Side-chain preferences of a minibinder against CTLA-4

A valine on an exposed strand of CTLA-4 meets its binder in two ways: its backbone pairs with a binder strand, while its side chain rests against both that strand and a helix. The target, cytotoxic T-lymphocyte protein 4, is an inhibitory receptor of T cells.

Target sequence: MKAMHVAQPAVVLASSRGIASFVCEYASPGKATEVRVTVLRQADSQVTEVCAATYMMGNELTFLDDSICTGTSSGNQVNLTIQGLRAMDTGLYICKVELMYPPPYYLGIGNGTQIYVIDPEPSPDSDLVPR

Starting binder sequence: MSEEEKERRIRLFQERMRRRRERLSDEEIMEWFRRVFERFRRERGAEGATMKISVDEDGAIIITLNTPEYAARFRDFLREFVEEEMEREARRRQ

Predicted complex (target, then binder):
């Protein structure tokens, strides 16, 4: 296992629709053909997985069907989009990148992006959804 | 820090930023971040820090600093700055 650097922005203020995007850039010493990206959220003593995907270089990232994450890749950059964010989801979001194939295996963990989320103004239709 | 205190801090920050979002254009919000950043540089001895602000197609505001160390220090400063401003506003309303 070899380490690599992962860069991500310091702060993202999510859009009024609860959408935040950020780029994770990894410093690959070679040409990986299979990459795994994991987004973690840190709240003090707890680290939880928000989403994860594996992709072949040049292809779309495939997340689980119920994931709040989507993403694209370009070179050594992964553009991650997280949607459905509410104020309680404010926190430190960490990008973990793994170069799965070919050997050797590389692991990079970013220092995190602080995402701030401001809930939108309630709409008239929002009161009808919980039913 | 307790979970209750974290939730309180999140709510306070959200209330402050909602007010700014409702009254201010993206350009005005970006300028607010620039003012906070310049204060960070002076008050925390971070004269080597540089910041890039952009707005993406969804309207999110993205802040990048030139090193991961500066990014982490600015994140902490921003949190403290927002809390301090909210306390100042509360005192003014007395």

In this 94-residue minibinder, strand 2 runs along target A10 to L13, helix 1 lies against target Y116 and I118, and helix 3 covers target A10, V11 and Q114. Target residues are always labelled as such, and all others belong to the binder. Each mutant is built on the running best, initially the starting design. All structures and binding outcomes described here are computed, and none is measured.

As long as L65→M is included, the binder is predicted to track the running best closely. Leucine and methionine alike only graze target A10 from strand 2. Elsewhere, F74 meets target V11 and L78 meets target Y116, without evident benefit.

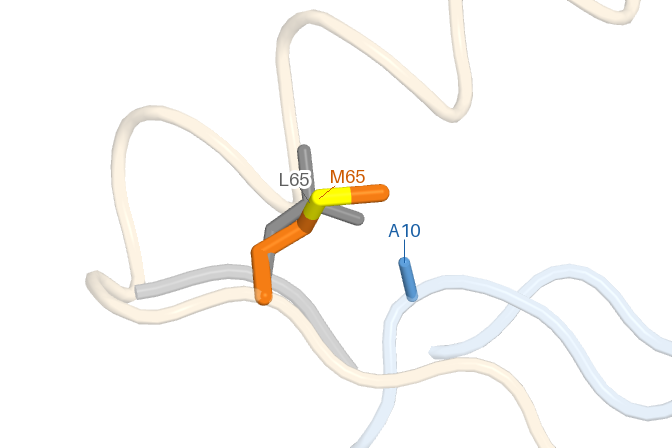
L65→M beside target A10, with the old side chain in gray, the new one in orange and the target in blue. In every panel, a dashed line is a polar contact in that particular model; only those that persist from model to model count as bonds in the text.

It would seem that I10→N leaves predicted affinity where it was. Neither side chain at this helix 1 position holds a lasting contact with the target, which may be why a polar amide can replace a hydrocarbon. Q14 gains a hydrogen bond to the backbone of target D119, and L78 again reaches target Y116.

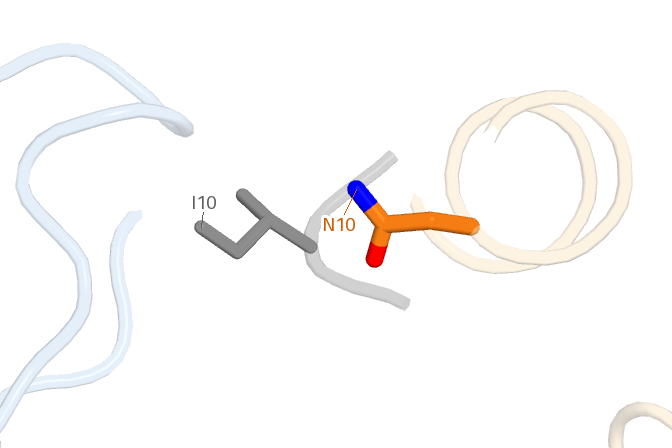
I10→N, with the old binder overlaid on the new pose and no target residue near enough to draw.

The R75→W variant should, by prediction, bind far less tightly than the running best. From helix 3, arginine lies against target A10, L92 and Q114 and hydrogen-bonds to the backbone of target N111 and G112. The mutant yields no reliable bound structure, so one can only infer that a broad, rigid indole fits poorly where a flexible chain lay.

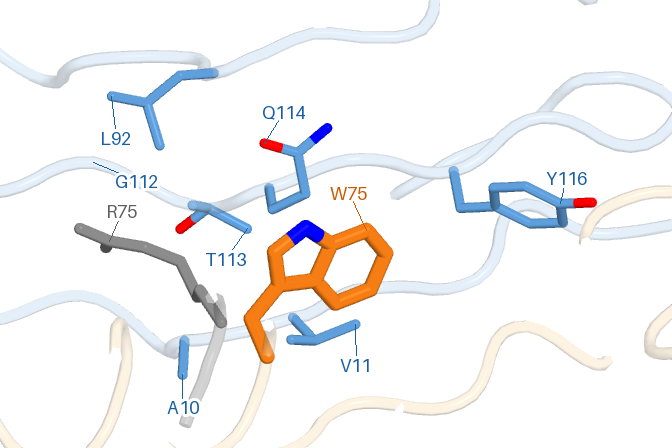
R75→W among target A10, V11, L92, G112, Q114 and Y116.

Given I62→R + L65→H, the variant is expected to roughly equal the running best in binding. Arginine keeps the packing that isoleucine has with target P9 and V12, presumably through its aliphatic stem, and adds a hydrogen bond to the backbone of target S21. H65, like leucine, only brushes target A10.

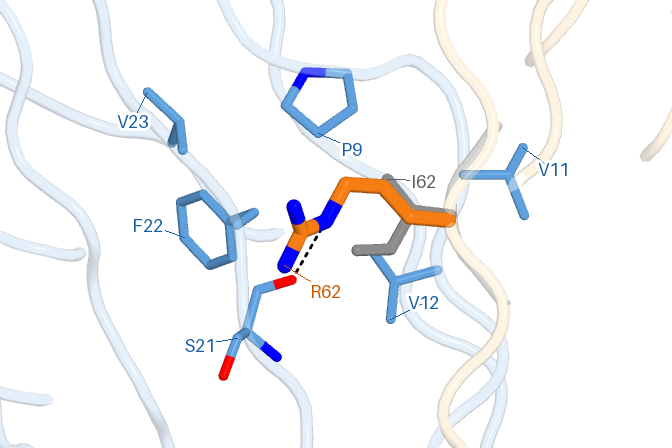
I62→R with target P9, V12, S21 and their neighbours.

The short version for Q14→H + I63→W is that worse binding is predicted. Glutamine in helix 1 rests on target A87 and I118, whereas histidine finds no stable partner. W63 preserves the backbone pairing with target A10 and V11 and extends its packing from target V11 to target V12 and L13. Either the lost glutamine contacts or the added bulk could be responsible.

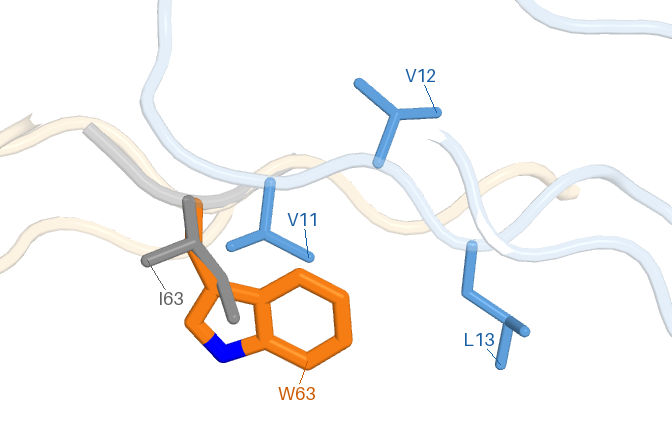
I63→W against target V11, V12 and L13.

For the mutation A71→W, the computed binding call is greatly weakened relative to the running best. Alanine sets its methyl group against target A10, and with tryptophan the binder cannot be placed with confidence. Helix 3 probably passes too close to the target here to admit so large a ring system.

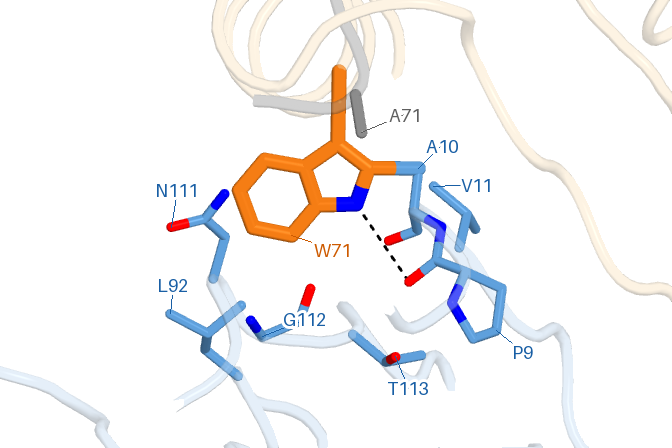
A71→W near target P9, A10, L92 and N111.

With I63→F included, modelled binding stays close to that of the running best. Phenylalanine reproduces the backbone hydrogen bonds to target A10 and V11 and the packing against target V11, although T64 slips off target P9. An aromatic ring therefore appears acceptable here, with no advantage over isoleucine.

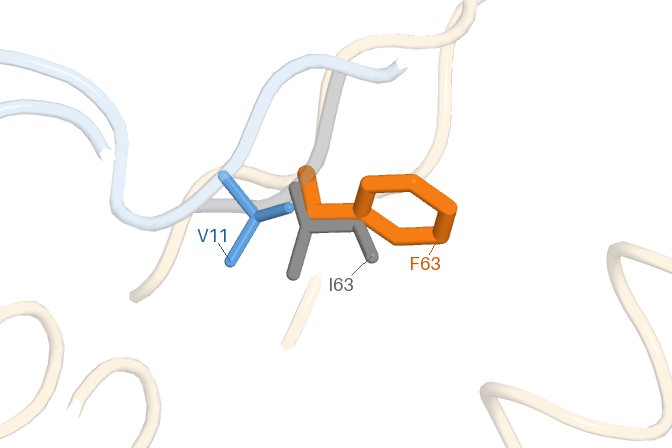
I63→F beside target V11.

It would seem that A60→W leaves predicted affinity much lower. Alanine sits against target A14, just before the paired stretch of strand 2, and no dependable complex emerges for the mutant. A plausible reading is that a bulky side chain holds the binder and target strands apart.

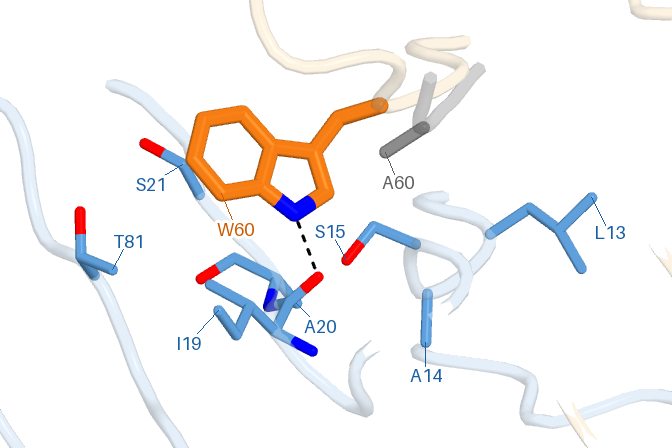
A60→W among target L13, A14, S15, I19 and S21.

The A60→R + I62→F variant is predicted to bind far less tightly than the running best. The original residues contact target A14 and target P9 and V12, respectively, while the placement of the mutant is uncertain. Since position 62 accepts arginine and position 60 rejects tryptophan, crowding at 60 is the likelier cause, although F62 is not tested alone.

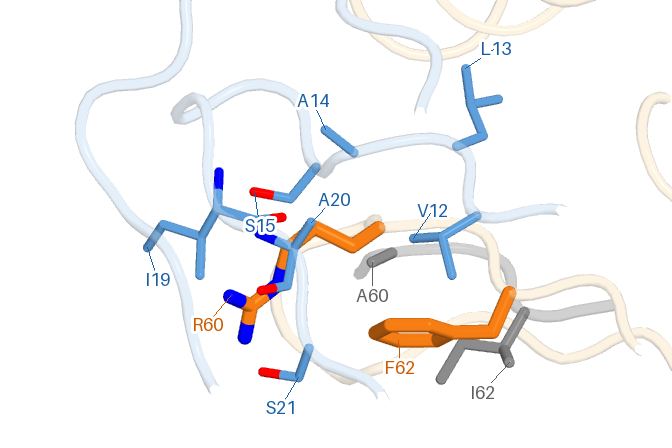
A60→R + I62→F overlaid on the earlier design's pose, near target V12, A14, I19 and S21.

Given E3→A, the variant is expected to surpass the running best in binding, and the mutation is carried forward. Neither residue, at the start of helix 1, touches the target consistently. Q14 bonds to the backbone of target D119, F74 meets target V11 and L78 meets target Y116, while packing is lost between R18 and target I118 and between T64 and target P9. The same gains occur in neutral mutants, so the contacts do not explain the result. Reduced repulsion from target D44 is one possibility.

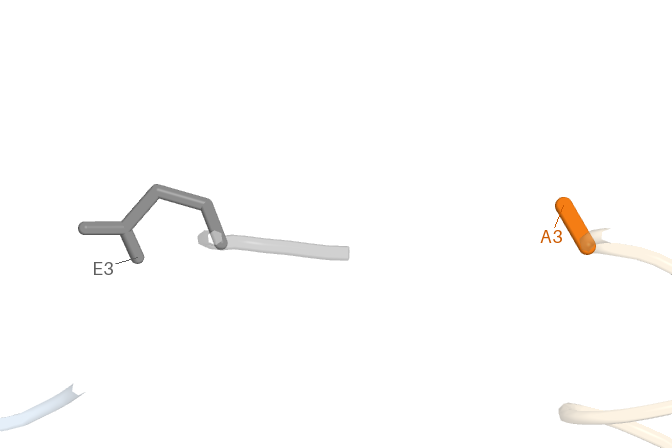
E3→A, with the old binder superposed on the new pose and no target residue within drawing range.

In short, E22→R brings little or no predicted change. Glutamate in helix 1 lies against the similarly charged target E121, so reversing the charge might seem helpful. Arginine, however, forms no salt bridge or other persistent contact, and R21 loses its hydrogen bond to the backbone of target A14.

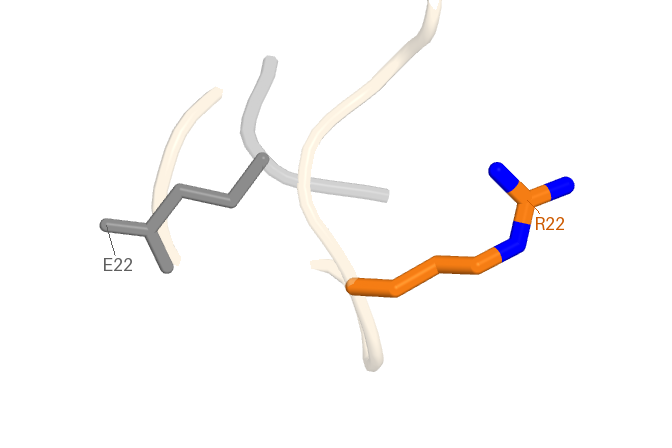
E22→R, with the old binder laid over the new pose and no target residue close enough to show.

For I63→F + P68→I, the computed binding call is essentially unchanged. F63 again maintains the strand pairing. In helix 3, proline only skims target N111, whereas isoleucine reaches target H5 and A7. R18 regains target I118 and A72 meets target N111, but Q14 gives up target V117, I118 and D119, so gains and losses may cancel.

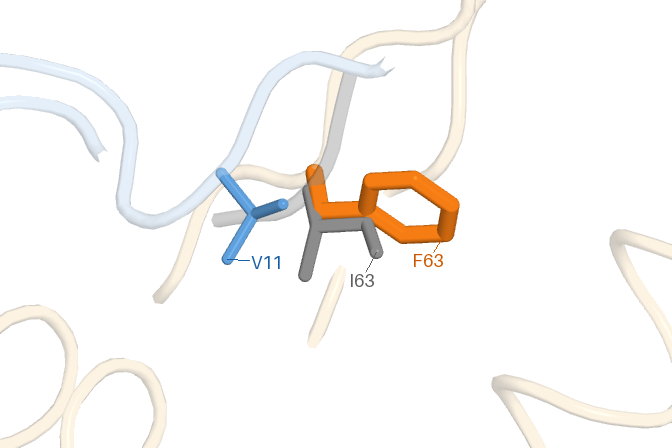
I63→F next to target V11.

As long as E22→P + D56→A is included, the binder is expected to keep pace with the running best. Proline removes the like charge beside target E121 and scarcely touches that residue, while alanine in strand 1 drops a marginal contact with target S21. D58 gains hydrogen bonds to target S15 and S21, perhaps offsetting those that Q14 and R21 lose to target D119 and A14.

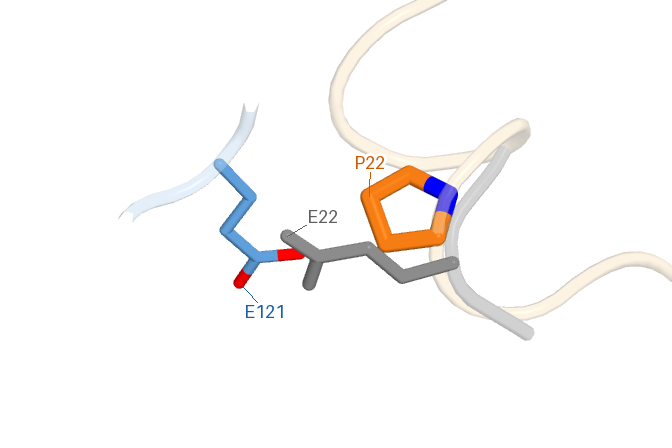
E22→P beside target E121.

It would seem that M17→F + R21→M leaves modelled affinity lower. Phenylalanine retains methionine's contact with target I118, but M21 replaces neither arginine's packing against target L13 nor its hydrogen bond to the backbone of target A14. Q14 also disengages from target V117, I118 and D119. Loss of the arginine plausibly loosens helix 1, though the mutations are not separated.

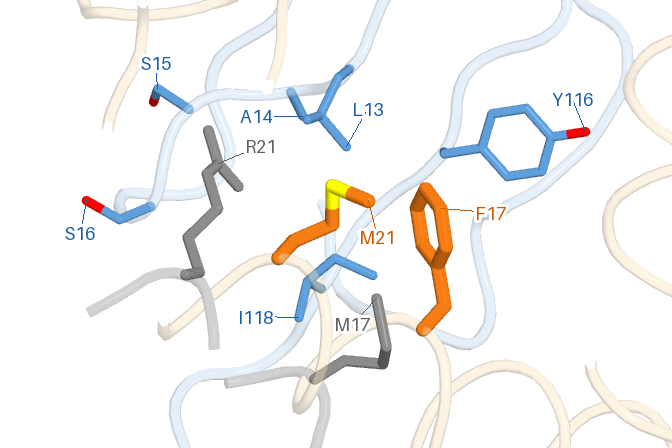
M17→F + R21→M with target L13, A14, S15, Y116 and I118.

The D58→M + G59→Y variant should, as modelled, bind less tightly than the running best. Methionine rests on target I19 as aspartate does, and tyrosine, like glycine, hardly reaches target S15. Farther away, Q14 loses target I118 and D119, and F74 loses target V11. The local contacts explain little, but aspartate and glycine suit tight turns, and replacing them may strain the entry into strand 2.

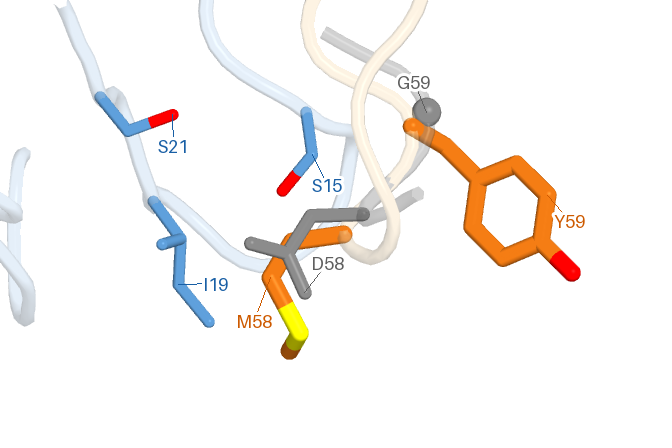
D58→M + G59→Y near target S15, I19 and S21.

Given G59→I + I63→L, the variant is expected to fall far short of the running best in binding. Leucine preserves the interactions with target A10 and V11. I59 adds a backbone hydrogen bond with target S15, but neighbouring A60 comes away from target A14. Because position 63 tolerates phenylalanine, suspicion falls on the exchange of flexible glycine for a β-branched residue, although no mutant isolates it.

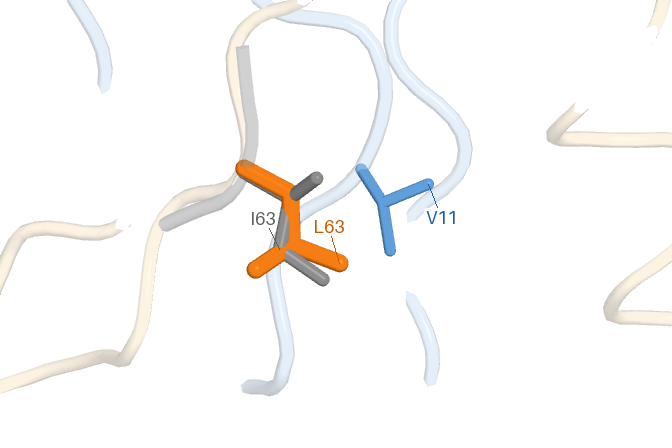
I63→L against target V11.

The short version for T64→W + L65→W is that much worse binding is predicted. Threonine makes glancing contact with target P9 and A10, as leucine does with target A10, and the mutant has no trustworthy bound arrangement. Adjacent indoles may overfill the end of strand 2 or disturb the binder's own fold.

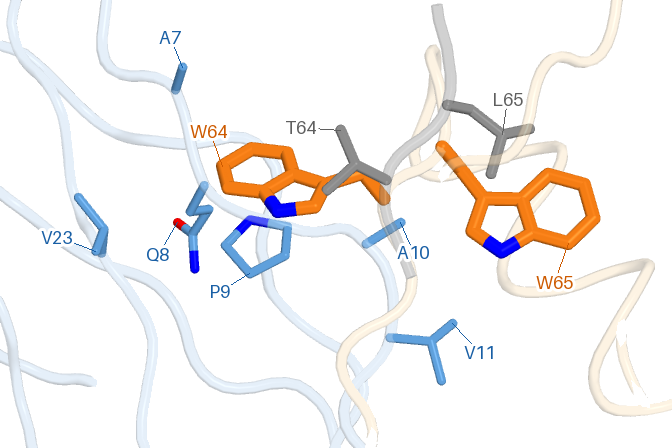
T64→W + L65→W near target A7, Q8, P9, A10 and V23.

For A71→L + R79→E, the computed binding call is improved, and both helix 3 mutations join E3→A in the running best. Leucine keeps alanine's contact with target A10 and extends to target N111, suggesting room for moderate growth where tryptophan fails. Arginine at 79 has little contact with target Y116, whereas glutamate lies against it and forms a hydrogen bond, as suits a carboxylate beside a phenol. Among other shifts, I10 and Q14 engage target T90. Neither mutation can be credited alone.

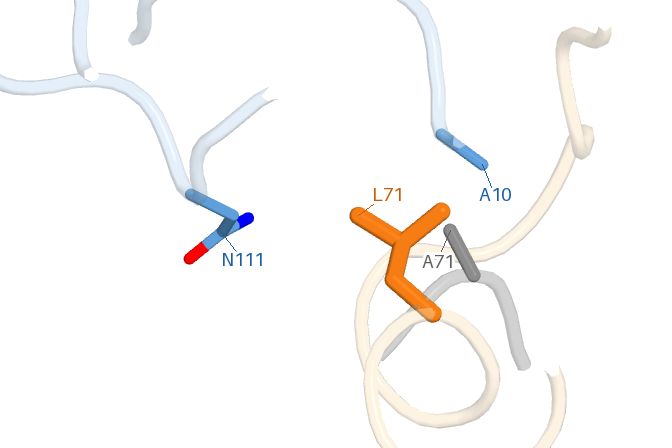
A71→L with target A10 and N111.

With R75→A included, the binder is predicted to stay level with the running best, and the mutation is not retained. Arginine in this background touches target V11 and Q114, without its earlier hydrogen bonds. Alanine keeps the contact with target Q114, and P68 settles against target N111. The long, charged side chain thus appears dispensable here, which suggests that the tryptophan penalty reflects bulk, although the backgrounds differ.

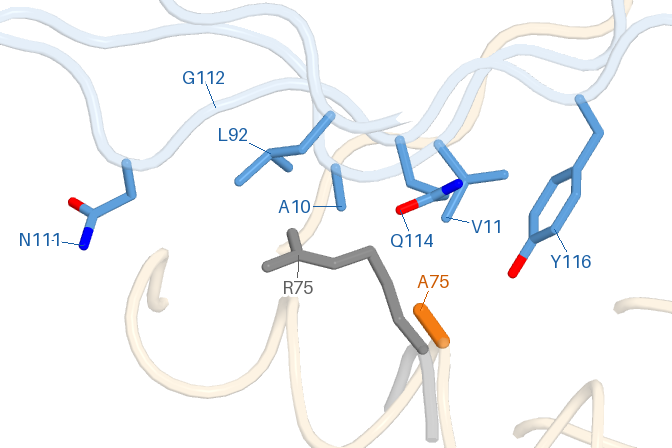
R75→A among target A10, V11, L92, N111, Q114 and Y116.

The best design overall carries E3→A + A71→L + R79→E. It is predicted to bind far better than the starting design, and its interface is modelled with confidence.

Final binder sequence: MSAEEKERRIRLFQERMRRRRERLSDEEIMEWFRRVFERFRRERGAEGATMKISVDEDGAIIITLNTPEYLARFRDFLEEFVEEEMEREARRRQ

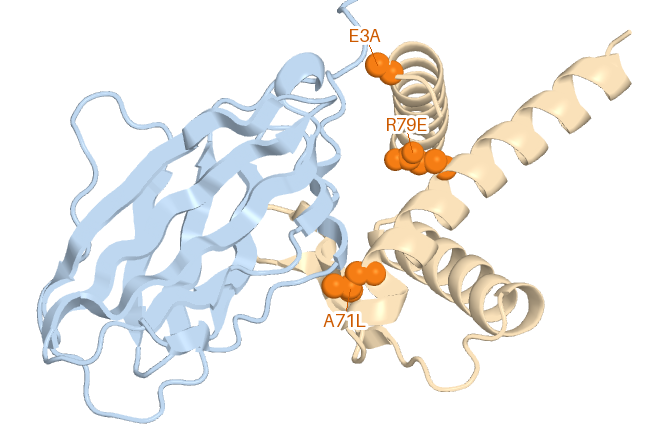
The whole final complex, with the target in pale blue, the binder in pale orange and side chains that differ from the start as orange spheres.

The predictions favor a binder built around strand pairing, with the backbones of I61 and I63 bonded to target A10, V11 and L13. Position 63 suits isoleucine or phenylalanine against target V11, and position 62 suits a side chain with enough aliphatic surface to cover target P9 and V12. The entry to this strand fares best with D58, G59 and a small A60, since every mutant that alters them is predicted to bind worse.

On helix 1, the favored design has F13 on target Y116, M17 on target I118, and residues that both pack and hydrogen-bond at Q14 and R21. R18 forms a salt bridge with target E121, and alanine is preferred to glutamate at position 3, which lies against target D44 in the final model. On helix 3, the predictions favor a medium aliphatic residue at 71 together with a glutamate at 79 facing target Y116, while 75 can be arginine or alanine in that setting. What they chiefly disfavor is bulk where the two proteins approach closely: tryptophan at 60, 71 or 75, or at 64 and 65 together.